# Fitting an antibody to the strands and loops of an FHA domain

How do you grip a surface where charged side chains, exposed hydrophobic groups and proline-bearing loops sit side by side? An antibody has to cover the greasy patches without leaving polar groups cut off from both water and partners. That is the problem posed by this site on an FHA domain-containing protein from a Verrucomicrobiales bacterium.

Target sequence: MFFLCIYKGKERMIEVERRQIIIGRPSSSLGHPDLNLQPDKNVSRRHARIFLKDGCYWIEDLGSRLGVLVNGLRVKDPRRVTFGDRILIGRTEVRMVSTELQK

Starting antibody Fv: VH: EVQLLESGGGLVRPGGSLRLSCAASEFTFRRYVMVWVRQAPGKGLEWVSAISGSGRITYYADSVKSRFTISRDNSKNTLYLQMNSLRAEDTAVYYCARSGKNNQYEIALWGRGTLVTVSS VL: QSVLTQPPSVSAAPGQKVAVSCSGSSSLIDDGFVSWYQQLPGTAPKLLIYDDNKRPSGIPDRFSGSKSGTSATLGITGLQTGDEADYYCGTWDWDSDSYVFGGGTRLTVL

All structures and binding effects here are computed, and none is measured. Numbering runs sequentially along each chain. Antibody residues are labelled heavy-chain or light-chain.

At the start, CDR-H2 lies against target F2 and the strand from M13 to E15. CDR-H3 reaches target H32 and N36, while the light chain meets the target's loops between P26 and K41, along with K10 and R12. Each design modifies the current lead, initially this antibody, and is compared with it.

## Heavy-chain I57K/N103S

With heavy-chain I57K/N103S, predicted binding is sharply reduced. The original CDR-H2 isoleucine rests on target F2, M13, I14 and E15, and the CDR-H3 asparagine touches target H32. A charge on that largely hydrophobic strand patch may be costly, but the new complex cannot be modelled reliably, and neither replacement can be blamed alone.

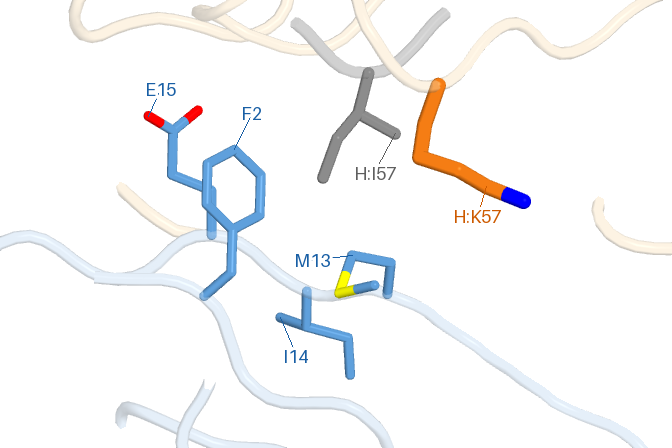
Heavy-chain I57K beside target F2, M13, I14 and E15, with the old side chain gray, the new one orange and target residues blue. Only one of the repeated predictions is pictured each time, with dashes for its possible hydrogen bonds; some don't hold up in repeat predictions, and the text doesn't count them.

## Light-chain D51L

Light-chain D51L comes out ahead in the prediction and becomes the current lead. In CDR-L2, aspartate hydrogen-bonds to target H32, whereas leucine lies against target S28, G31 and H32. Heavy-chain E106 now supplies a hydrogen bond to that histidine, and heavy-chain N102 reaches target V16. The loop may prefer a nonpolar cover here while its polar needs are met from elsewhere.

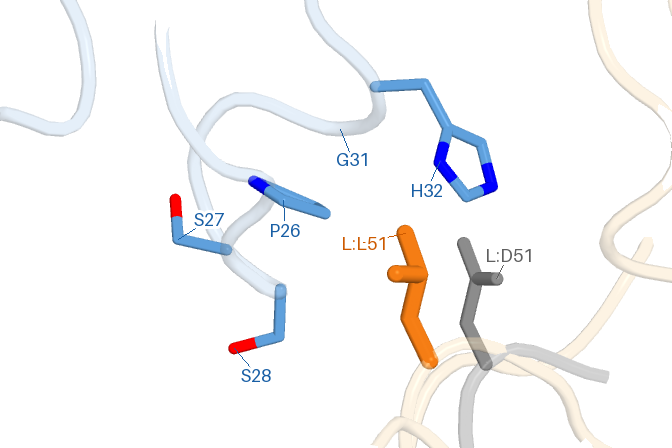
Light-chain D51L with target P26, S27, S28, G31 and H32.

## Heavy-chain Y105W

Heavy-chain Y105W leaves predicted binding essentially unchanged and is not kept. Neither the current lead's tyrosine nor the tryptophan holds a consistent target contact, so the larger CDR-H3 ring seems to have little to work with.

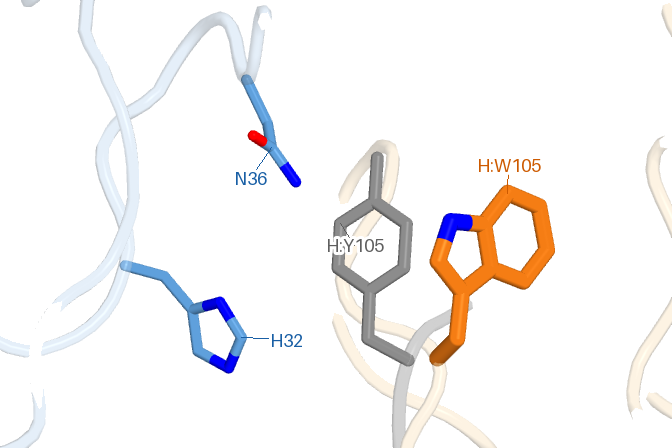
Heavy-chain Y105W with target H32 and N36.

## Heavy-chain S54G/I57R

The heavy-chain S54G/I57R design is predicted to bind more weakly. Glycine keeps the backbone hydrogen bond to target E15 but lacks serine's hydroxyl bond, and heavy-chain S52 also lets go of that glutamate. Arginine retains only target M13 from the isoleucine's patch. Either loss could matter, and the pair is discarded.

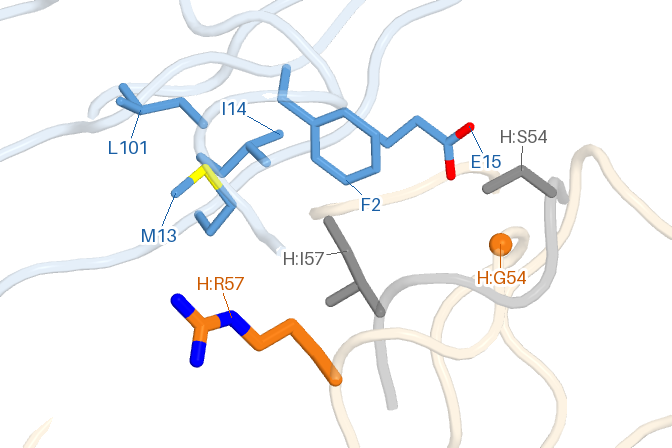
Heavy-chain S54G/I57R with target F2, M13, I14 and E15.

## Heavy-chain R56K / light-chain F33L

Combining heavy-chain R56K with light-chain F33L improves predicted binding, and both carry forward. Lysine preserves arginine's contact with target F2 and adds a hydrogen bond to target T99. In CDR-L1, leucine touches target P26 and Q38 as phenylalanine does, while nearby light-chain D30 gains a salt bridge to target K41. The added polar contacts may help, though the credit cannot be divided between the replacements.

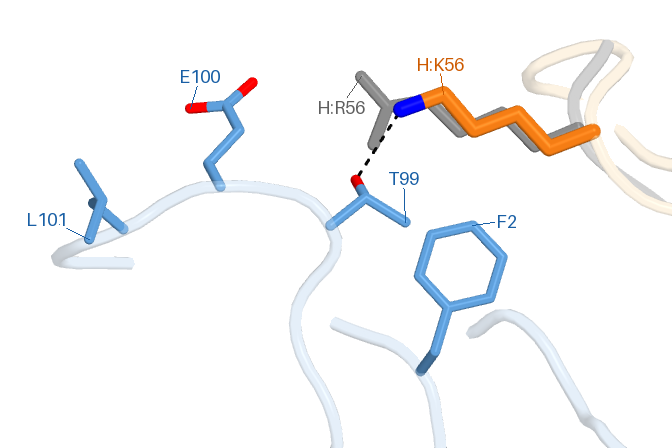
Heavy-chain R56K with target F2, T99, E100 and L101.

## Heavy-chain I57W

For heavy-chain I57W, predicted affinity is lower, so isoleucine stays. It spans target F2, M13 and I14, while tryptophan reaches only M13. Heavy-chain S52 and S54 also lose hydrogen bonds to target E15. Hydrophobicity alone appears insufficient: the bulky ring probably unseats CDR-H2.

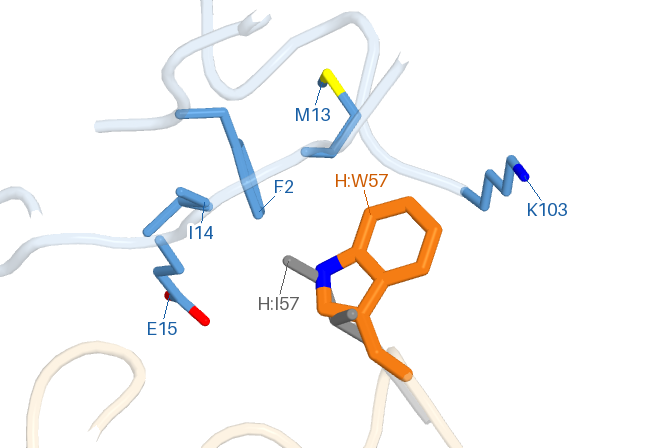
Heavy-chain I57W with target F2, M13, I14 and E15.

## Light-chain G32F

The predicted effect of light-chain G32F is positive, and it joins the current lead. Glycine only grazes target Q38, but phenylalanine settles against both Q38 and P39. Aromatic rings pair well with proline, which plausibly outweighs light-chain L33 and W94 losing touch with target Q38.

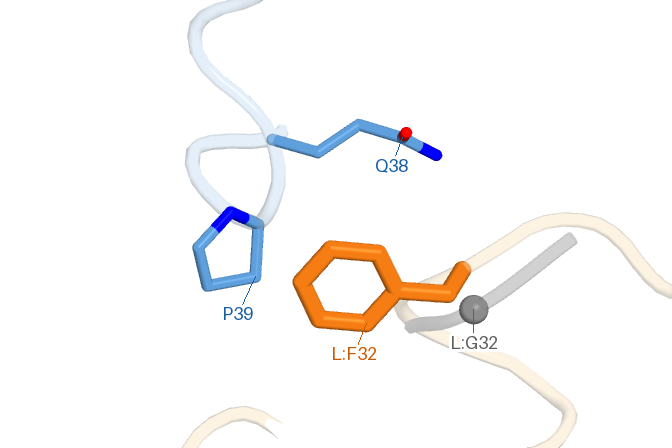
Light-chain G32F with target Q38 and P39.

## Light-chain D95W

Light-chain D95W comes out about level in the prediction and is not adopted. In CDR-L3, tryptophan leans on target K10, which aspartate hardly reaches. Extra contact with a flexible lysine may be worth little.

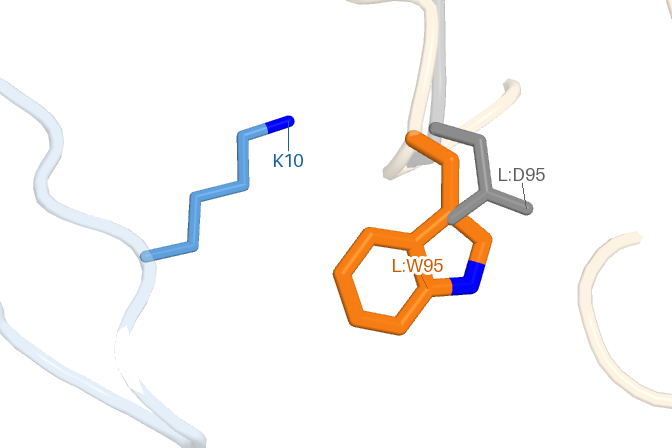
Light-chain D95W with target K10.

## Heavy-chain Q104F / light-chain N53S

Heavy-chain Q104F with light-chain N53S falls behind in the prediction and is dropped. Phenylalanine gives up glutamine's contact with target H32, and the shorter serine loses asparagine's hydrogen bond to target S28. CDR-H3 also seems to shift: heavy-chain N102 loses its bond to the target D34 backbone, and heavy-chain N103 loses its contact with target I14 and its backbone bond to target N36.

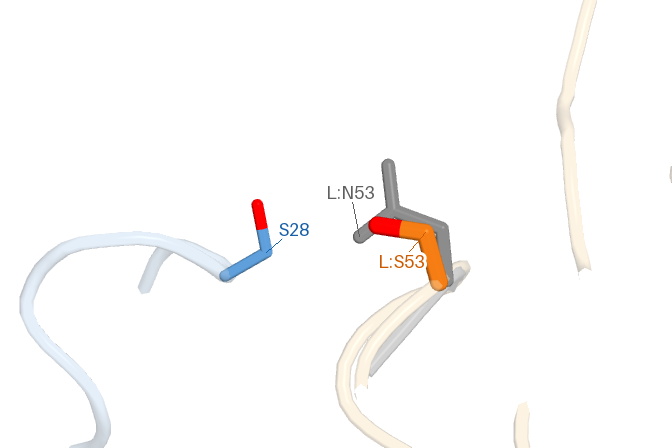
Light-chain N53S with target S28.

## Heavy-chain Y105R / light-chain W94F

Predicted binding is about the same with heavy-chain Y105R and light-chain W94F, so the current lead stands. Phenylalanine reproduces tryptophan's contacts with target Y7, K10, R12 and P39, suggesting that a smaller ring suffices. Arginine replaces a marginally engaged tyrosine and puts positive charge near target R12, with no evident net cost to the pair.

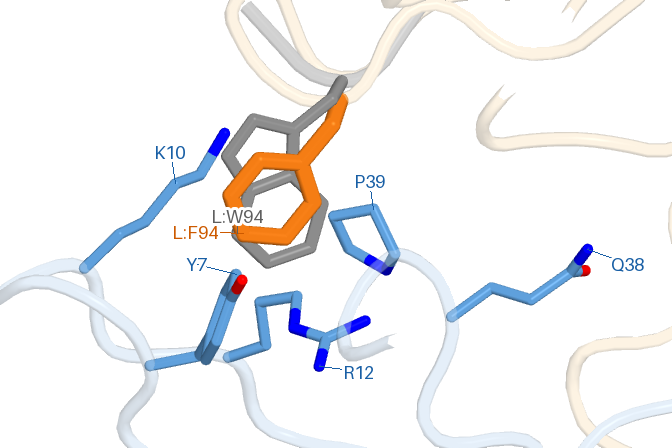
Light-chain W94F with target Y7, K10, R12, Q38 and P39.

## Heavy-chain S54N

Heavy-chain S54N reduces predicted binding and is set aside. Asparagine still hydrogen-bonds to target E15 and adds contact with target F2. However, the backbone bond to the glutamate disappears, as does the bond from heavy-chain S52, and heavy-chain I57 leaves target I14. Serine's small size probably lets several donors gather around one carboxylate.

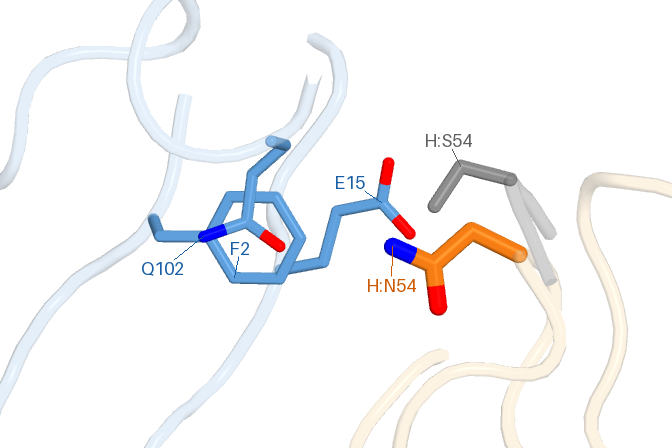
Heavy-chain S54N with target F2, E15 and Q102.

## Heavy-chain I57A / light-chain D30E

Together, heavy-chain I57A and light-chain D30E have a negative predicted effect, and neither is kept. Alanine has no stable hold on the isoleucine's patch, and CDR-H2 again loses hydrogen bonds to target E15. The longer glutamate fails to preserve aspartate's salt bridge to target K41. The design does not separate these losses.

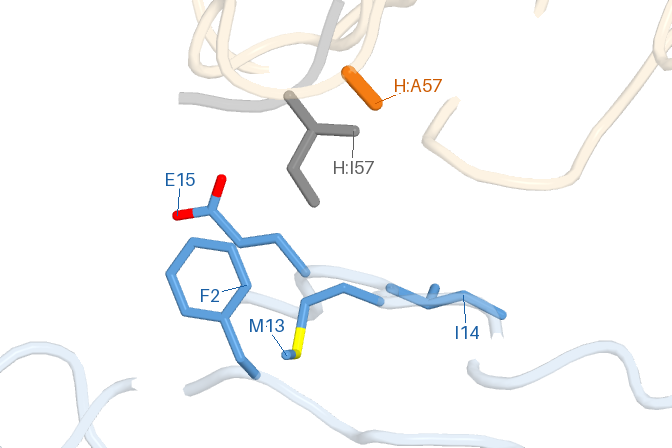
Heavy-chain I57A with target F2, M13, I14 and E15.

## Heavy-chain N103L

With heavy-chain N103L, the antibody is predicted to bind more weakly, so asparagine remains. It nestles against target I14 and N36 and hydrogen-bonds to the latter through both backbone and side chain. Leucine, though similar in size, makes no lasting contact. The amide likely helps anchor CDR-H3.

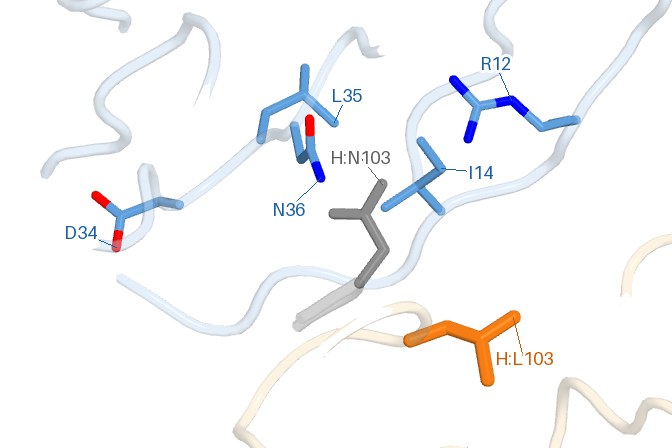
Heavy-chain N103L with target R12, I14, D34, L35 and N36.

## Heavy-chain Y105F / light-chain D31V

Pairing heavy-chain Y105F with light-chain D31V makes predicted affinity much lower, and the design is discarded. Valine keeps aspartate's backbone bond to target Q38 but cannot form its salt bridge to target K41. Phenylalanine, unlike the loosely engaged tyrosine, presses on target H32 and N36. Meanwhile, heavy-chain N102 and N103 lose the same contacts as with heavy-chain Q104F / light-chain N53S. A displaced CDR-H3 may contribute, but neither replacement is tested alone.

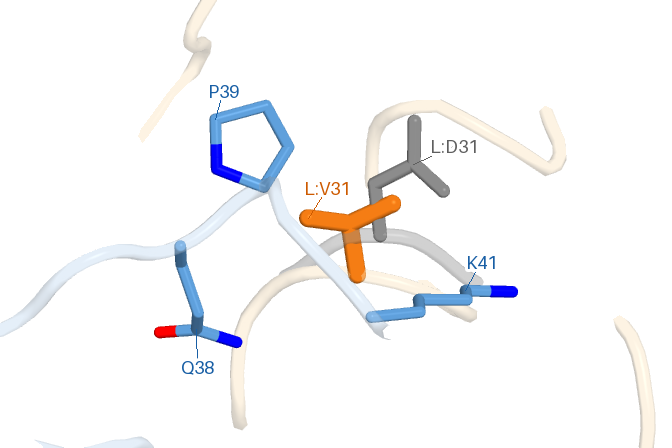
Light-chain D31V with target Q38, P39 and K41.

## Light-chain D30Y

The predicted effect of light-chain D30Y is roughly neutral, and it is not retained. Tyrosine trades the salt bridge with target K41 for packing and a backbone hydrogen bond, and light-chain D31 loses its own salt bridge to that lysine. These charge pairs therefore look replaceable, at least when other contacts step in.

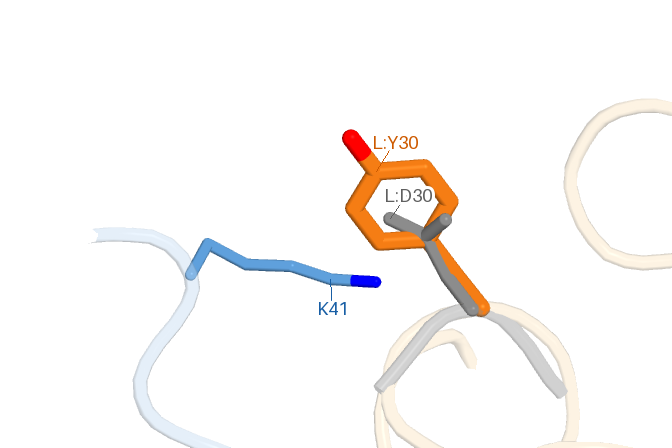
Light-chain D30Y with target K41.

## The resulting antibody

The best design carries heavy-chain R56K and light-chain G32F/F33L/D51L. It is predicted to bind far more tightly than the starting antibody, and its interface is modelled with confidence.

Final sequence: VH: EVQLLESGGGLVRPGGSLRLSCAASEFTFRRYVMVWVRQAPGKGLEWVSAISGSGKITYYADSVKSRFTISRDNSKNTLYLQMNSLRAEDTAVYYCARSGKNNQYEIALWGRGTLVTVSS VL: QSVLTQPPSVSAAPGQKVAVSCSGSSSLIDDFLVSWYQQLPGTAPKLLIYLDNKRPSGIPDRFSGSKSGTSATLGITGLQTGDEADYYCGTWDWDSDSYVFGGGTRLTVL

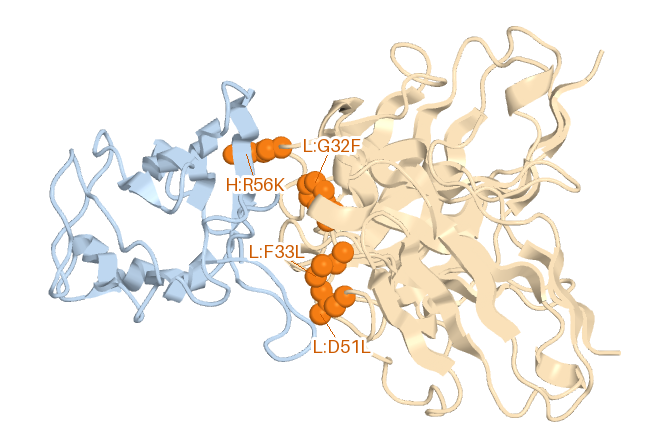
The final complex, with the target pale blue, the antibody pale orange and side chains that differ from the start as orange spheres.

## What this target wants

Along the target's strands, the predictions favor a medium-sized, branched hydrophobic residue, heavy-chain I57, over target F2, M13 and I14. Beside it, they favor the small hydroxyls of heavy-chain S52 and S54 around target E15. In CDR-H3, they favor the amide of heavy-chain N103 against target N36, in a loop shape that also lets heavy-chain N102 reach the target D34 backbone.

On the target's loops, they favor nonpolar cover: light-chain L51 across the stretch from target P26 to H32, and aromatic light-chain F32 on target Q38 and P39. Heavy-chain K56 and light-chain L33 are supported only as a pair. Light-chain 94 appears to accept either tryptophan or phenylalanine, while bigger rings at heavy-chain 105 or light-chain 30 and 95 bring no predicted gain.

The predictions argue against a bulky ring at heavy-chain 57, a larger side chain at heavy-chain 54 and a nonpolar one at heavy-chain 103. Paired replacements also cast doubt on charged or tiny residues at heavy-chain 57, and warn against combinations that pull CDR-H3 off target I14 and D34.